# Designing an antibody Fv against a four helix bundle protein

Our target is a four helix bundle protein from Gemmatimonadota.

Target sequence: MGDFRKLVAWQEAKRLAVLSRDAISTLPRDEAFALGAQWRRAAYSVSLNIAEGATQSSPRQFRRYLEIAKGSLDELQGVLELAEALGYVSGTRLSELRLARTHCARLVTGLTRRIAALSGNASPRNASSGNR

Starting antibody Fv: VH: QVQLQESGPGLVKPSQTLSLTCSFSGFSLSTSVYVVGWIRQPSGKGLEWLAHIYSDDSKYYNPSLKSRLTISKDTSKNQVSLKITSVTAADTAVYFCAHNPDGPLEFEYWGQGTLVTVSS VL: DIQMTQSTSSLSASVGDRVTITCRASQSIDDQLNWYQQKPGKAVKLLIYYADELQSGVPSRFSGSGSGTDYTLTISSLQQEDFATYFCQQDKELPLTFGQGTKLEIK

In silico complex, binder last:
């Protein structure tokens, strides 16, 4: 098994998940099953899909999971913008979340490009069809 | 600006615990986003990553030394520390602390290093 | 573990020369490669990150290139202050690993 724990992308995704859990715990109680649920799902999806993809035997399957992770990272960008606009996060906490998301997105993009080059196929730009 | 300064014992006997401290100026460990790492360099040899710690207290260790390493931070003193237990002559090196203010593992700021010699 | 190899341990050059230093990874590292400069008695300096991004404050004569397993640091016109040891480092996987260094000496 490829050890996903060695991937810096996974370590950043794990850190993003922990930062997200802590931020979600400070949301108003009525957001727990609204914004909080959307946020938690997207944040956990990043690390879980990197891990699942890394255990696959084919580059095409790994790329599929990385595209799901990228879609979740894109969703998190929107979640963070909304959380800021609603006044739920600010300051150092928000900065840390944004940097972790952005760093993780850079790493996932790098992995995705490498896998596309090895398989000789370009991934469709609209591949974030979504984990449902 | 941001400056890092390592301090350590200079000389350590085999089997003892080596304790290193990295002190920061121009940068606060209590209110900032960052990663701090420890890297060592034996004389005439390459650099070896030992450990790093993030602002959220997440910690990562080189597996080849993992059971011997402890990294920690003290935000009230603006310091990051590394301990290495059960040292041998193989642990003789210049020890560096290094830092990135945004969390990536390209280390932007380094201290000048502190020499630690393990000798009986 | 990902091994980083700098095949040339020492390189002689003159001021004004174009110099290339190579670094090979034992597996693909997806442009997650950083270059550092080390001079005796000085703090290590980050030059290039993410294979080809120039660090703020680093002269434009430095550039990085490469992909996959093969990466290059180029100094387009060598200056007196560029005589130093240069290390590559990958940050794709833990443990973080460094090349053994290339010492650039005056010819």
């Amino acid at each position: 098994m490829g050890d996903f724990r060695k991937l810096v992308a996974w370590q950043e995704a794990k850190r993003l998940a922990v930062l997200s859990r802590d931020a979600i715990s400070t949301l108003p109680r009525d957001e727990a099953f609204a914004l909080g649920a959307q946020w938690r799902r997207a944040a956990y999806s990043v690390s879980l899909n990197i891990a699942e993809g890394a255990t696959q035997s084919s580059p095409r399957q790994f790329r599929r999971y990385l595209e799901i992770a990228k879609g979740s990272l894109d969703e998190l960008q929107g979640v963070l913008e909304l959380a800021e606009a609603l006044g739920y996060v600010s300051g150092t906490r928000l900065s840390e979340l944004r940097l972790a998301r952005t760093h993780c997105a850079r790493l996932v993009t790098g992995l995705t490009r490498r896998i596309a080059a090895l398989s000789g196929n370009a991934s469709p730009r609209n591949a974030s069809s979504g984990n449902r | 600006q941001v400056q890092l300064q390592e301090s350590g014992p200079g000389l350590v006997k085999p089997s003892q615990t080596l304790s290193l401290t990295c002190s920061f100026s121009g940068f606060s460990l209590s209110t900032s986003v960052y990663v701090v790492g420890w890297i060592r360099q034996p004389s005439g040899k390459g650099l070896e990553w030992l450990a790093h710690i993030y602002s959220d207290d997440s910690k990562y260790y080189n597996p080849s030394l993992k059971s011997r390493l402890t990294i920690s931070k003290d935000t009230s003193k603006n310091q990051v520390s590394l301990k290495i237990t059960s040292v041998t002559a193989a642990d003789t090196a210049v020890y560096f602390c290094a830092h990135n203010p945004d969390g990536p593992l390209e280390f932007e700021y380094w201290g000048q290093g502190t020499l630690v010699t393990v000798s009986s | 573990d990902i091994q980083m190899t700098q095949s040339t341990s020492s390189l002689s050059a003159s001021v004004g020369d174009r110099v290339t230093i190579t670094c090979r990874a034992s597996q693909s590292i997806d442009d997650q490669l950083n270059w550092y400069q080390q001079k005796p008695g000085k703090a290590v300096k980050l030059l290039i990150y993410y294979a080809d991004e120039l660090q703020s404050g680093v002269p434009s004569r430095f550039s990085g290139s490469g992909s996959g397993t093969d990466y290059t640091l180029t100094i387009s016109s060598l200056q007196q202050e560029d005589f130093a040891t240069y290390f590559c480092q990958q940050d794709k996987e833990l443990p973080l690993t460094f090349g053994q260094g290339t010492k650039l000496e005056i010819k």

Every structure and binding outcome here comes from a structure prediction model, and none from an assay.

## The heavy-chain loops

We begin with H:Tyr54→Ala, in CDR-H2. H: and L: mark the antibody's heavy and light chains, each numbered sequentially, and target residues have no prefix. The starting design, our reference for now, cannot be placed reliably on the target, so we cannot say what this tyrosine touches. Predicted binding is reduced. The mutant has no dependable pose either, which leaves no contacts to explain the loss.

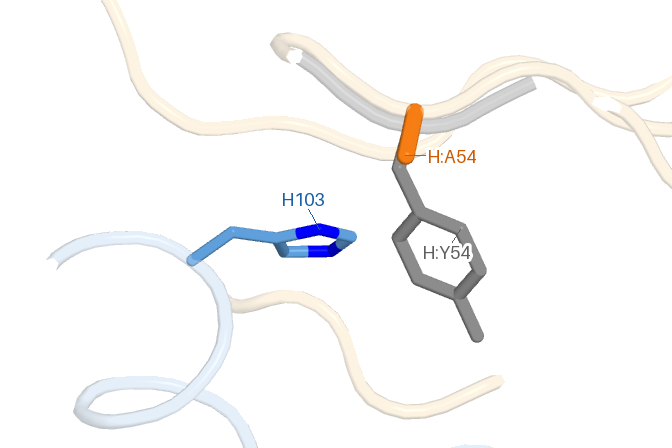
H:Tyr54→Ala near target His103, with the old binder laid onto the new pose, the old side chain in gray, the new one in orange and target residues in blue. Here and below, any dashes link polar atoms that lie close in one sampled model; the discussion ignores those that don't recur across predictions.

Now take H:Pro104→His, in CDR-H3, where the old contacts are equally unknown. Predicted binding is greatly improved. A pose emerges, with the histidine resting against target His103 and Arg132. Its ring may supply useful packing, or removing proline may free the loop to fit. This mutant becomes the reference.

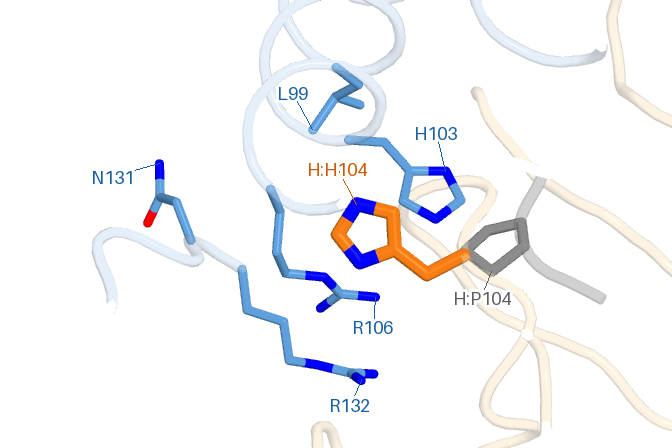
H:Pro104→His with target Leu99, His103, Arg106 and Arg132.

On that background we try H:Tyr54→Trp. We can now see the tyrosine hydrogen bonding to Glu12 and lying against Arg15. With tryptophan, predicted binding is sharply reduced, and the antibody's placement becomes uncertain again. Presumably the larger ring fits poorly and cannot reproduce the hydroxyl's bond. We keep tyrosine.

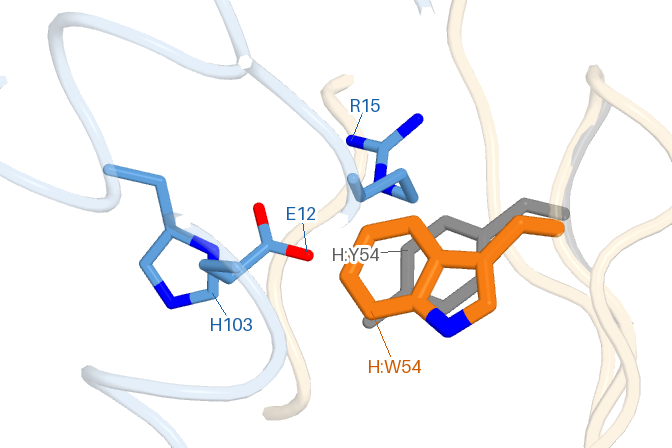
H:Tyr54→Trp laid onto the earlier design's pose, beside target Glu12, Arg15 and His103.

## CDR-L3 and CDR-H3

Let us cross to CDR-L3 for L:Lys92→Tyr. The lysine leans on Leu7, and its backbone hydrogen bonds to the backbone of Val8. Here predicted binding is improved. Tyrosine preserves both contacts and also reaches Leu111. An aromatic ring probably suits these two leucines better than a flexible, charged side chain does. We carry it forward alongside H:His104.

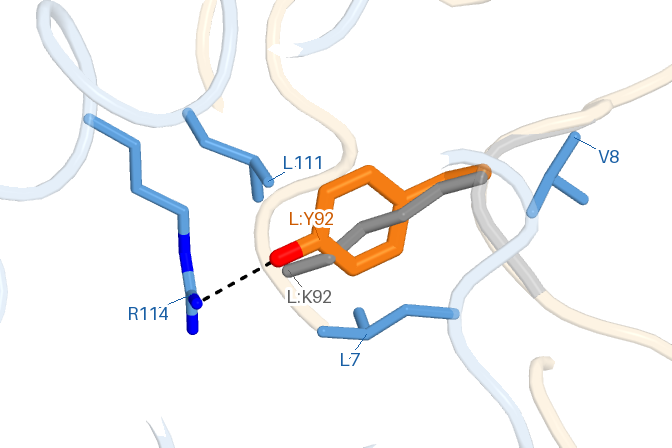
L:Lys92→Tyr among target Leu7, Val8, Leu111 and Arg114.

In CDR-H3, H:Gly103→Ser replaces a glycine that only grazes Glu12 and His103. This leaves predicted binding essentially unchanged. Serine brushes the same residues and Arg15, while elsewhere L:Tyr50 meets Arg125 and H:Asp56 comes close to the similarly charged Glu96. There seems to be room for a small side chain but little for it to do, so glycine stays.

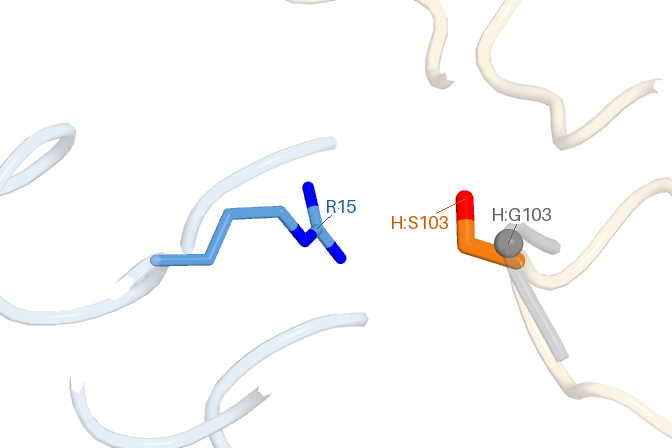
H:Gly103→Ser next to target Arg15.

## CDR-H1 and CDR-H2, facing Arg15 and Glu96

What about H:Ser58→Glu? This CDR-H2 serine makes only glancing contact with Arg15. Predicted binding is strongly reduced, even though the glutamate forms a salt bridge with Lys14. Farther away, H:His104 loses its packing against Arg106. Perhaps the new charge shifts the pose at a cost the salt bridge cannot repay. The reference stands.

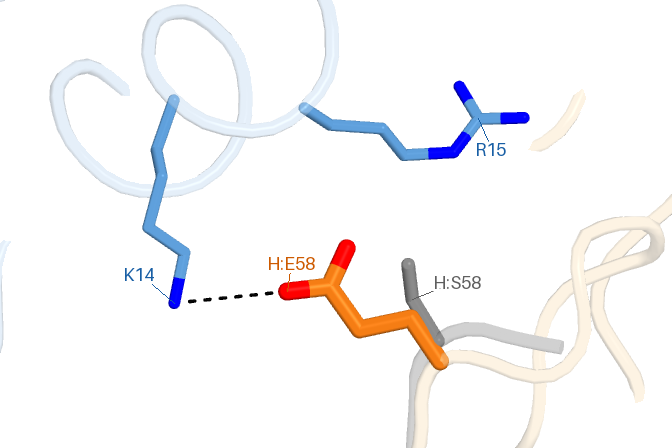
H:Ser58→Glu with target Lys14 and Arg15.

In the same loop, consider H:Asp56→Tyr. The aspartate sits against Arg15 and Leu19, forms a salt bridge with Arg15, and hydrogen bonds through its backbone to Glu96. The result is greatly reduced predicted binding, with no trustworthy pose. Losing the charge pair is a likely cause, although the ring's bulk could also matter. We retain aspartate.

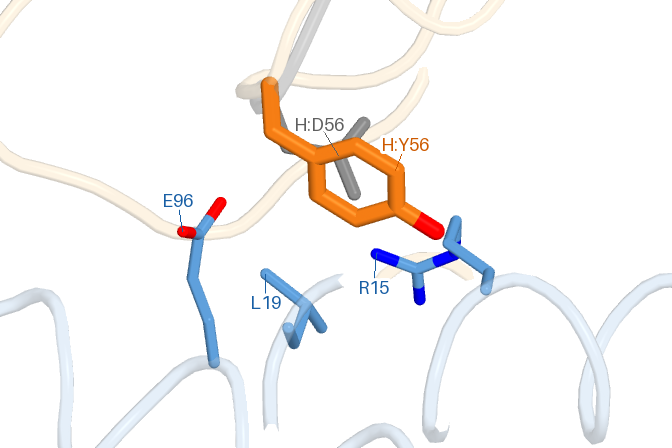
H:Asp56→Tyr laid onto the earlier design's pose, with target Arg15, Leu19 and Glu96.

Over in CDR-H1 we have H:Val33→Pro. The valine nestles against Ser95, Glu96 and Leu99. Predicted binding is much reduced. Proline keeps only Leu99, and although H:Ser32 gains a hydrogen bond to Glu96, the losses spread. H:Thr31 gives up its backbone bond to Thr92, H:Asp102 leaves Leu99, and L:Asp30 loses its salt bridge with Arg114. Proline's rigid backbone may reshape the loop and tilt the antibody, so valine remains.

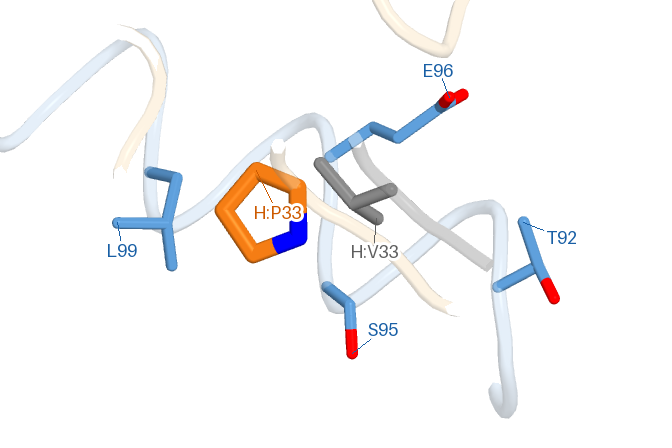
H:Val33→Pro facing target Thr92, Ser95, Glu96 and Leu99.

We return to the serine that skims Arg15, now with H:Ser58→Tyr. Predicted binding is about the same. The ring spreads over Lys14, Arg15 and Val18, and H:Tyr60 gains a hydrogen bond to the backbone of Gln11. However, H:Asp56 loses its packing against Arg15 and approaches Glu96, and the bond from H:Thr31 to Thr92 disappears. Gains and losses plausibly cancel, and we stay with serine.

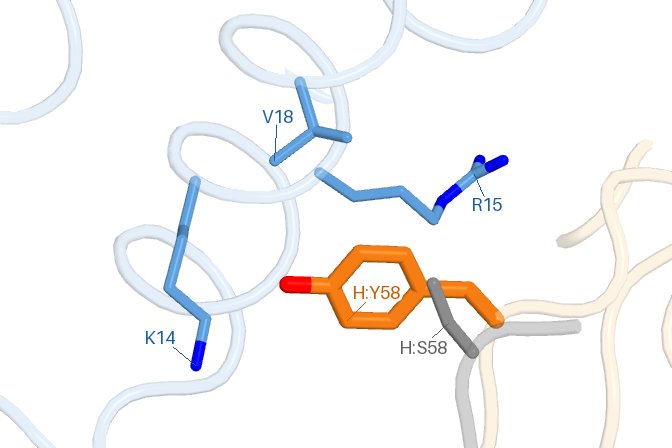
H:Ser58→Tyr alongside target Lys14, Arg15 and Val18.

## CDR-L1, CDR-L2 and CDR-H2

Next comes L:Asp31→Gly in CDR-L1, where the aspartate just reaches Arg113. We see no real change in predicted binding. Glycine makes faint contact with Arg114, and the neighboring L:Asp30 loses its salt bridge to that arginine. This suggests that neither the removed side chain nor that bridge is essential. The mutation is not carried forward.

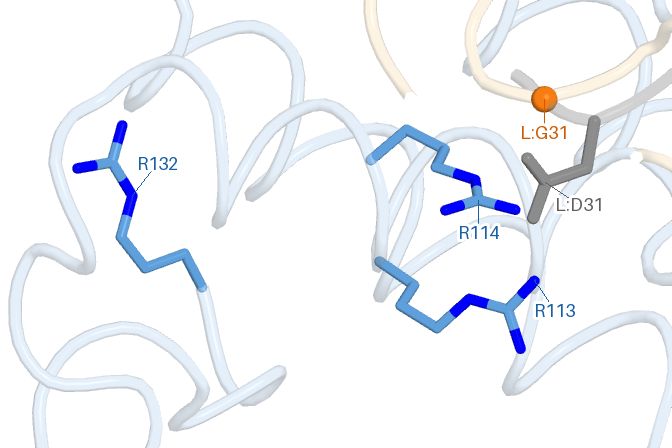
L:Asp31→Gly near target Arg113, Arg114 and Arg132.

We revisit H:Tyr54→Trp, this time with L:Tyr92 in the reference. The heavy-chain tyrosine hydrogen bonds to Glu12 and presses against both Glu12 and Arg15. Once again predicted binding is greatly reduced, and no reliable pose is found. Since alanine also fares poorly in the starting design, the position appears to need tyrosine's particular size, its hydroxyl, or both.

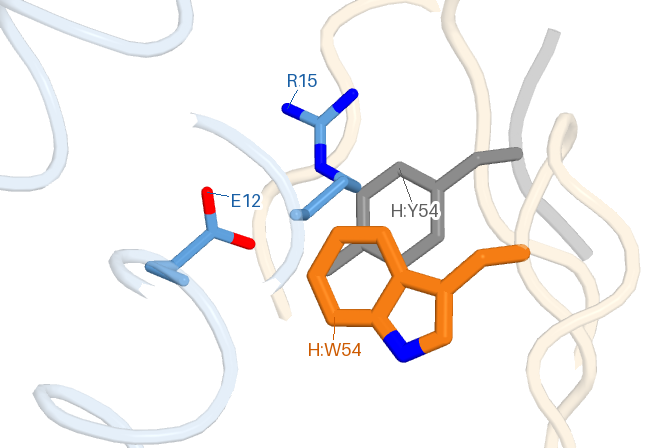
H:Tyr54→Trp with target Glu12 and Arg15.

Turn now to L:Tyr50→Lys in CDR-L2. The tyrosine lies against Arg106 and Arg132 and hydrogen bonds to Arg113. Predicted binding is improved. Yet lysine keeps only the Arg106 contact, and H:His104 loses its own packing there, while H:Ser58 settles against Arg15. These contacts do not readily explain the gain, especially with a positive charge placed near arginines. The mutant is our new reference.

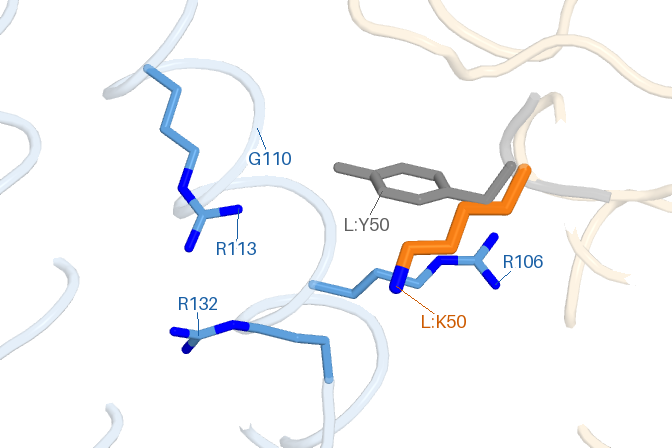
L:Tyr50→Lys among target Arg106, Gly110, Arg113 and Arg132.

With the CDR-H2 serine now resting on Arg15, we test H:Ser58→Asp. Predicted binding is reduced by a wide margin. Aspartate hardly reaches Lys14 and Arg15, and H:Tyr54 loses its hydrogen bond to Glu12. Both acids do badly here while bulky tyrosine is tolerated, which points to charge more than size. A loop already carrying H:Asp56 and H:Asp57 may not accommodate another acid. We keep serine.

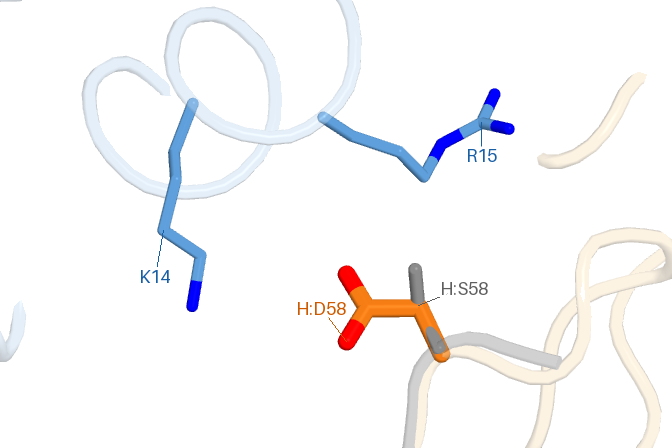
H:Ser58→Asp beside target Lys14 and Arg15.

In CDR-L1, L:Ser28→Thr alters a serine that sits against Arg114. Predicted binding is effectively unchanged. Threonine makes the same contact, so its extra methyl group apparently adds little, and the reference stays as it is.

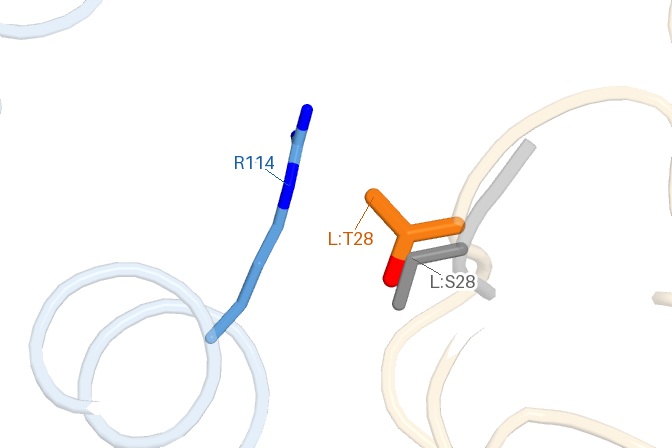
L:Ser28→Thr next to target Arg114.

## The whole interface

Our best design is H:Pro104→His/L:Tyr50→Lys/L:Lys92→Tyr. Its predicted binding is greatly improved over the start, though the modelled interface is only moderately confident.

Final sequence: VH: QVQLQESGPGLVKPSQTLSLTCSFSGFSLSTSVYVVGWIRQPSGKGLEWLAHIYSDDSKYYNPSLKSRLTISKDTSKNQVSLKITSVTAADTAVYFCAHNPDGHLEFEYWGQGTLVTVSS VL: DIQMTQSTSSLSASVGDRVTITCRASQSIDDQLNWYQQKPGKAVKLLIYKADELQSGVPSRFSGSGSGTDYTLTISSLQQEDFATYFCQQDYELPLTFGQGTKLEIK

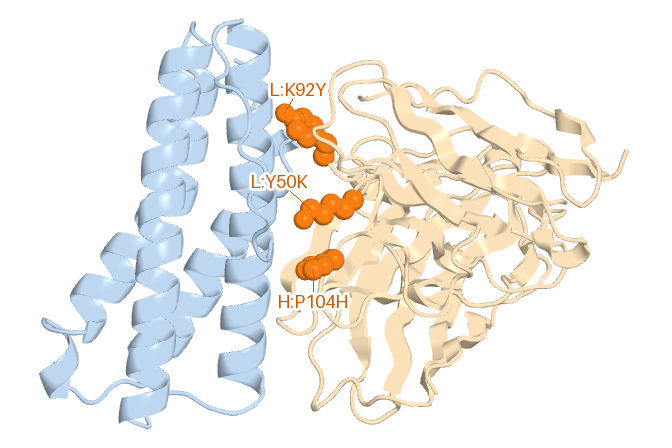
The final complex, with the target in pale blue, the binder in pale orange and the side chains of H:Pro104→His/L:Tyr50→Lys/L:Lys92→Tyr as orange spheres.

So what does this target want? On the heavy chain, the predictions favor the ring of H:His104 against His103, and H:Tyr54 offering a hydrogen bond to Glu12. They also favor an acid, H:Asp56, paired with Arg15, and the compact hydrophobic H:Val33 against Ser95, Glu96 and Leu99. On the light chain, they prefer aromatic L:Tyr92 across Leu7 and Leu111 and, for less clear reasons, L:Lys50 beside Arg106.

H:Gly103, L:Ser28 and L:Asp31 each tolerate the one replacement tried, and H:Ser58 accepts tyrosine. The predictions argue against an acid in place of H:Ser58, proline in place of H:Val33 or H:His104, tyrosine in place of H:Asp56, and alanine or tryptophan in place of H:Tyr54.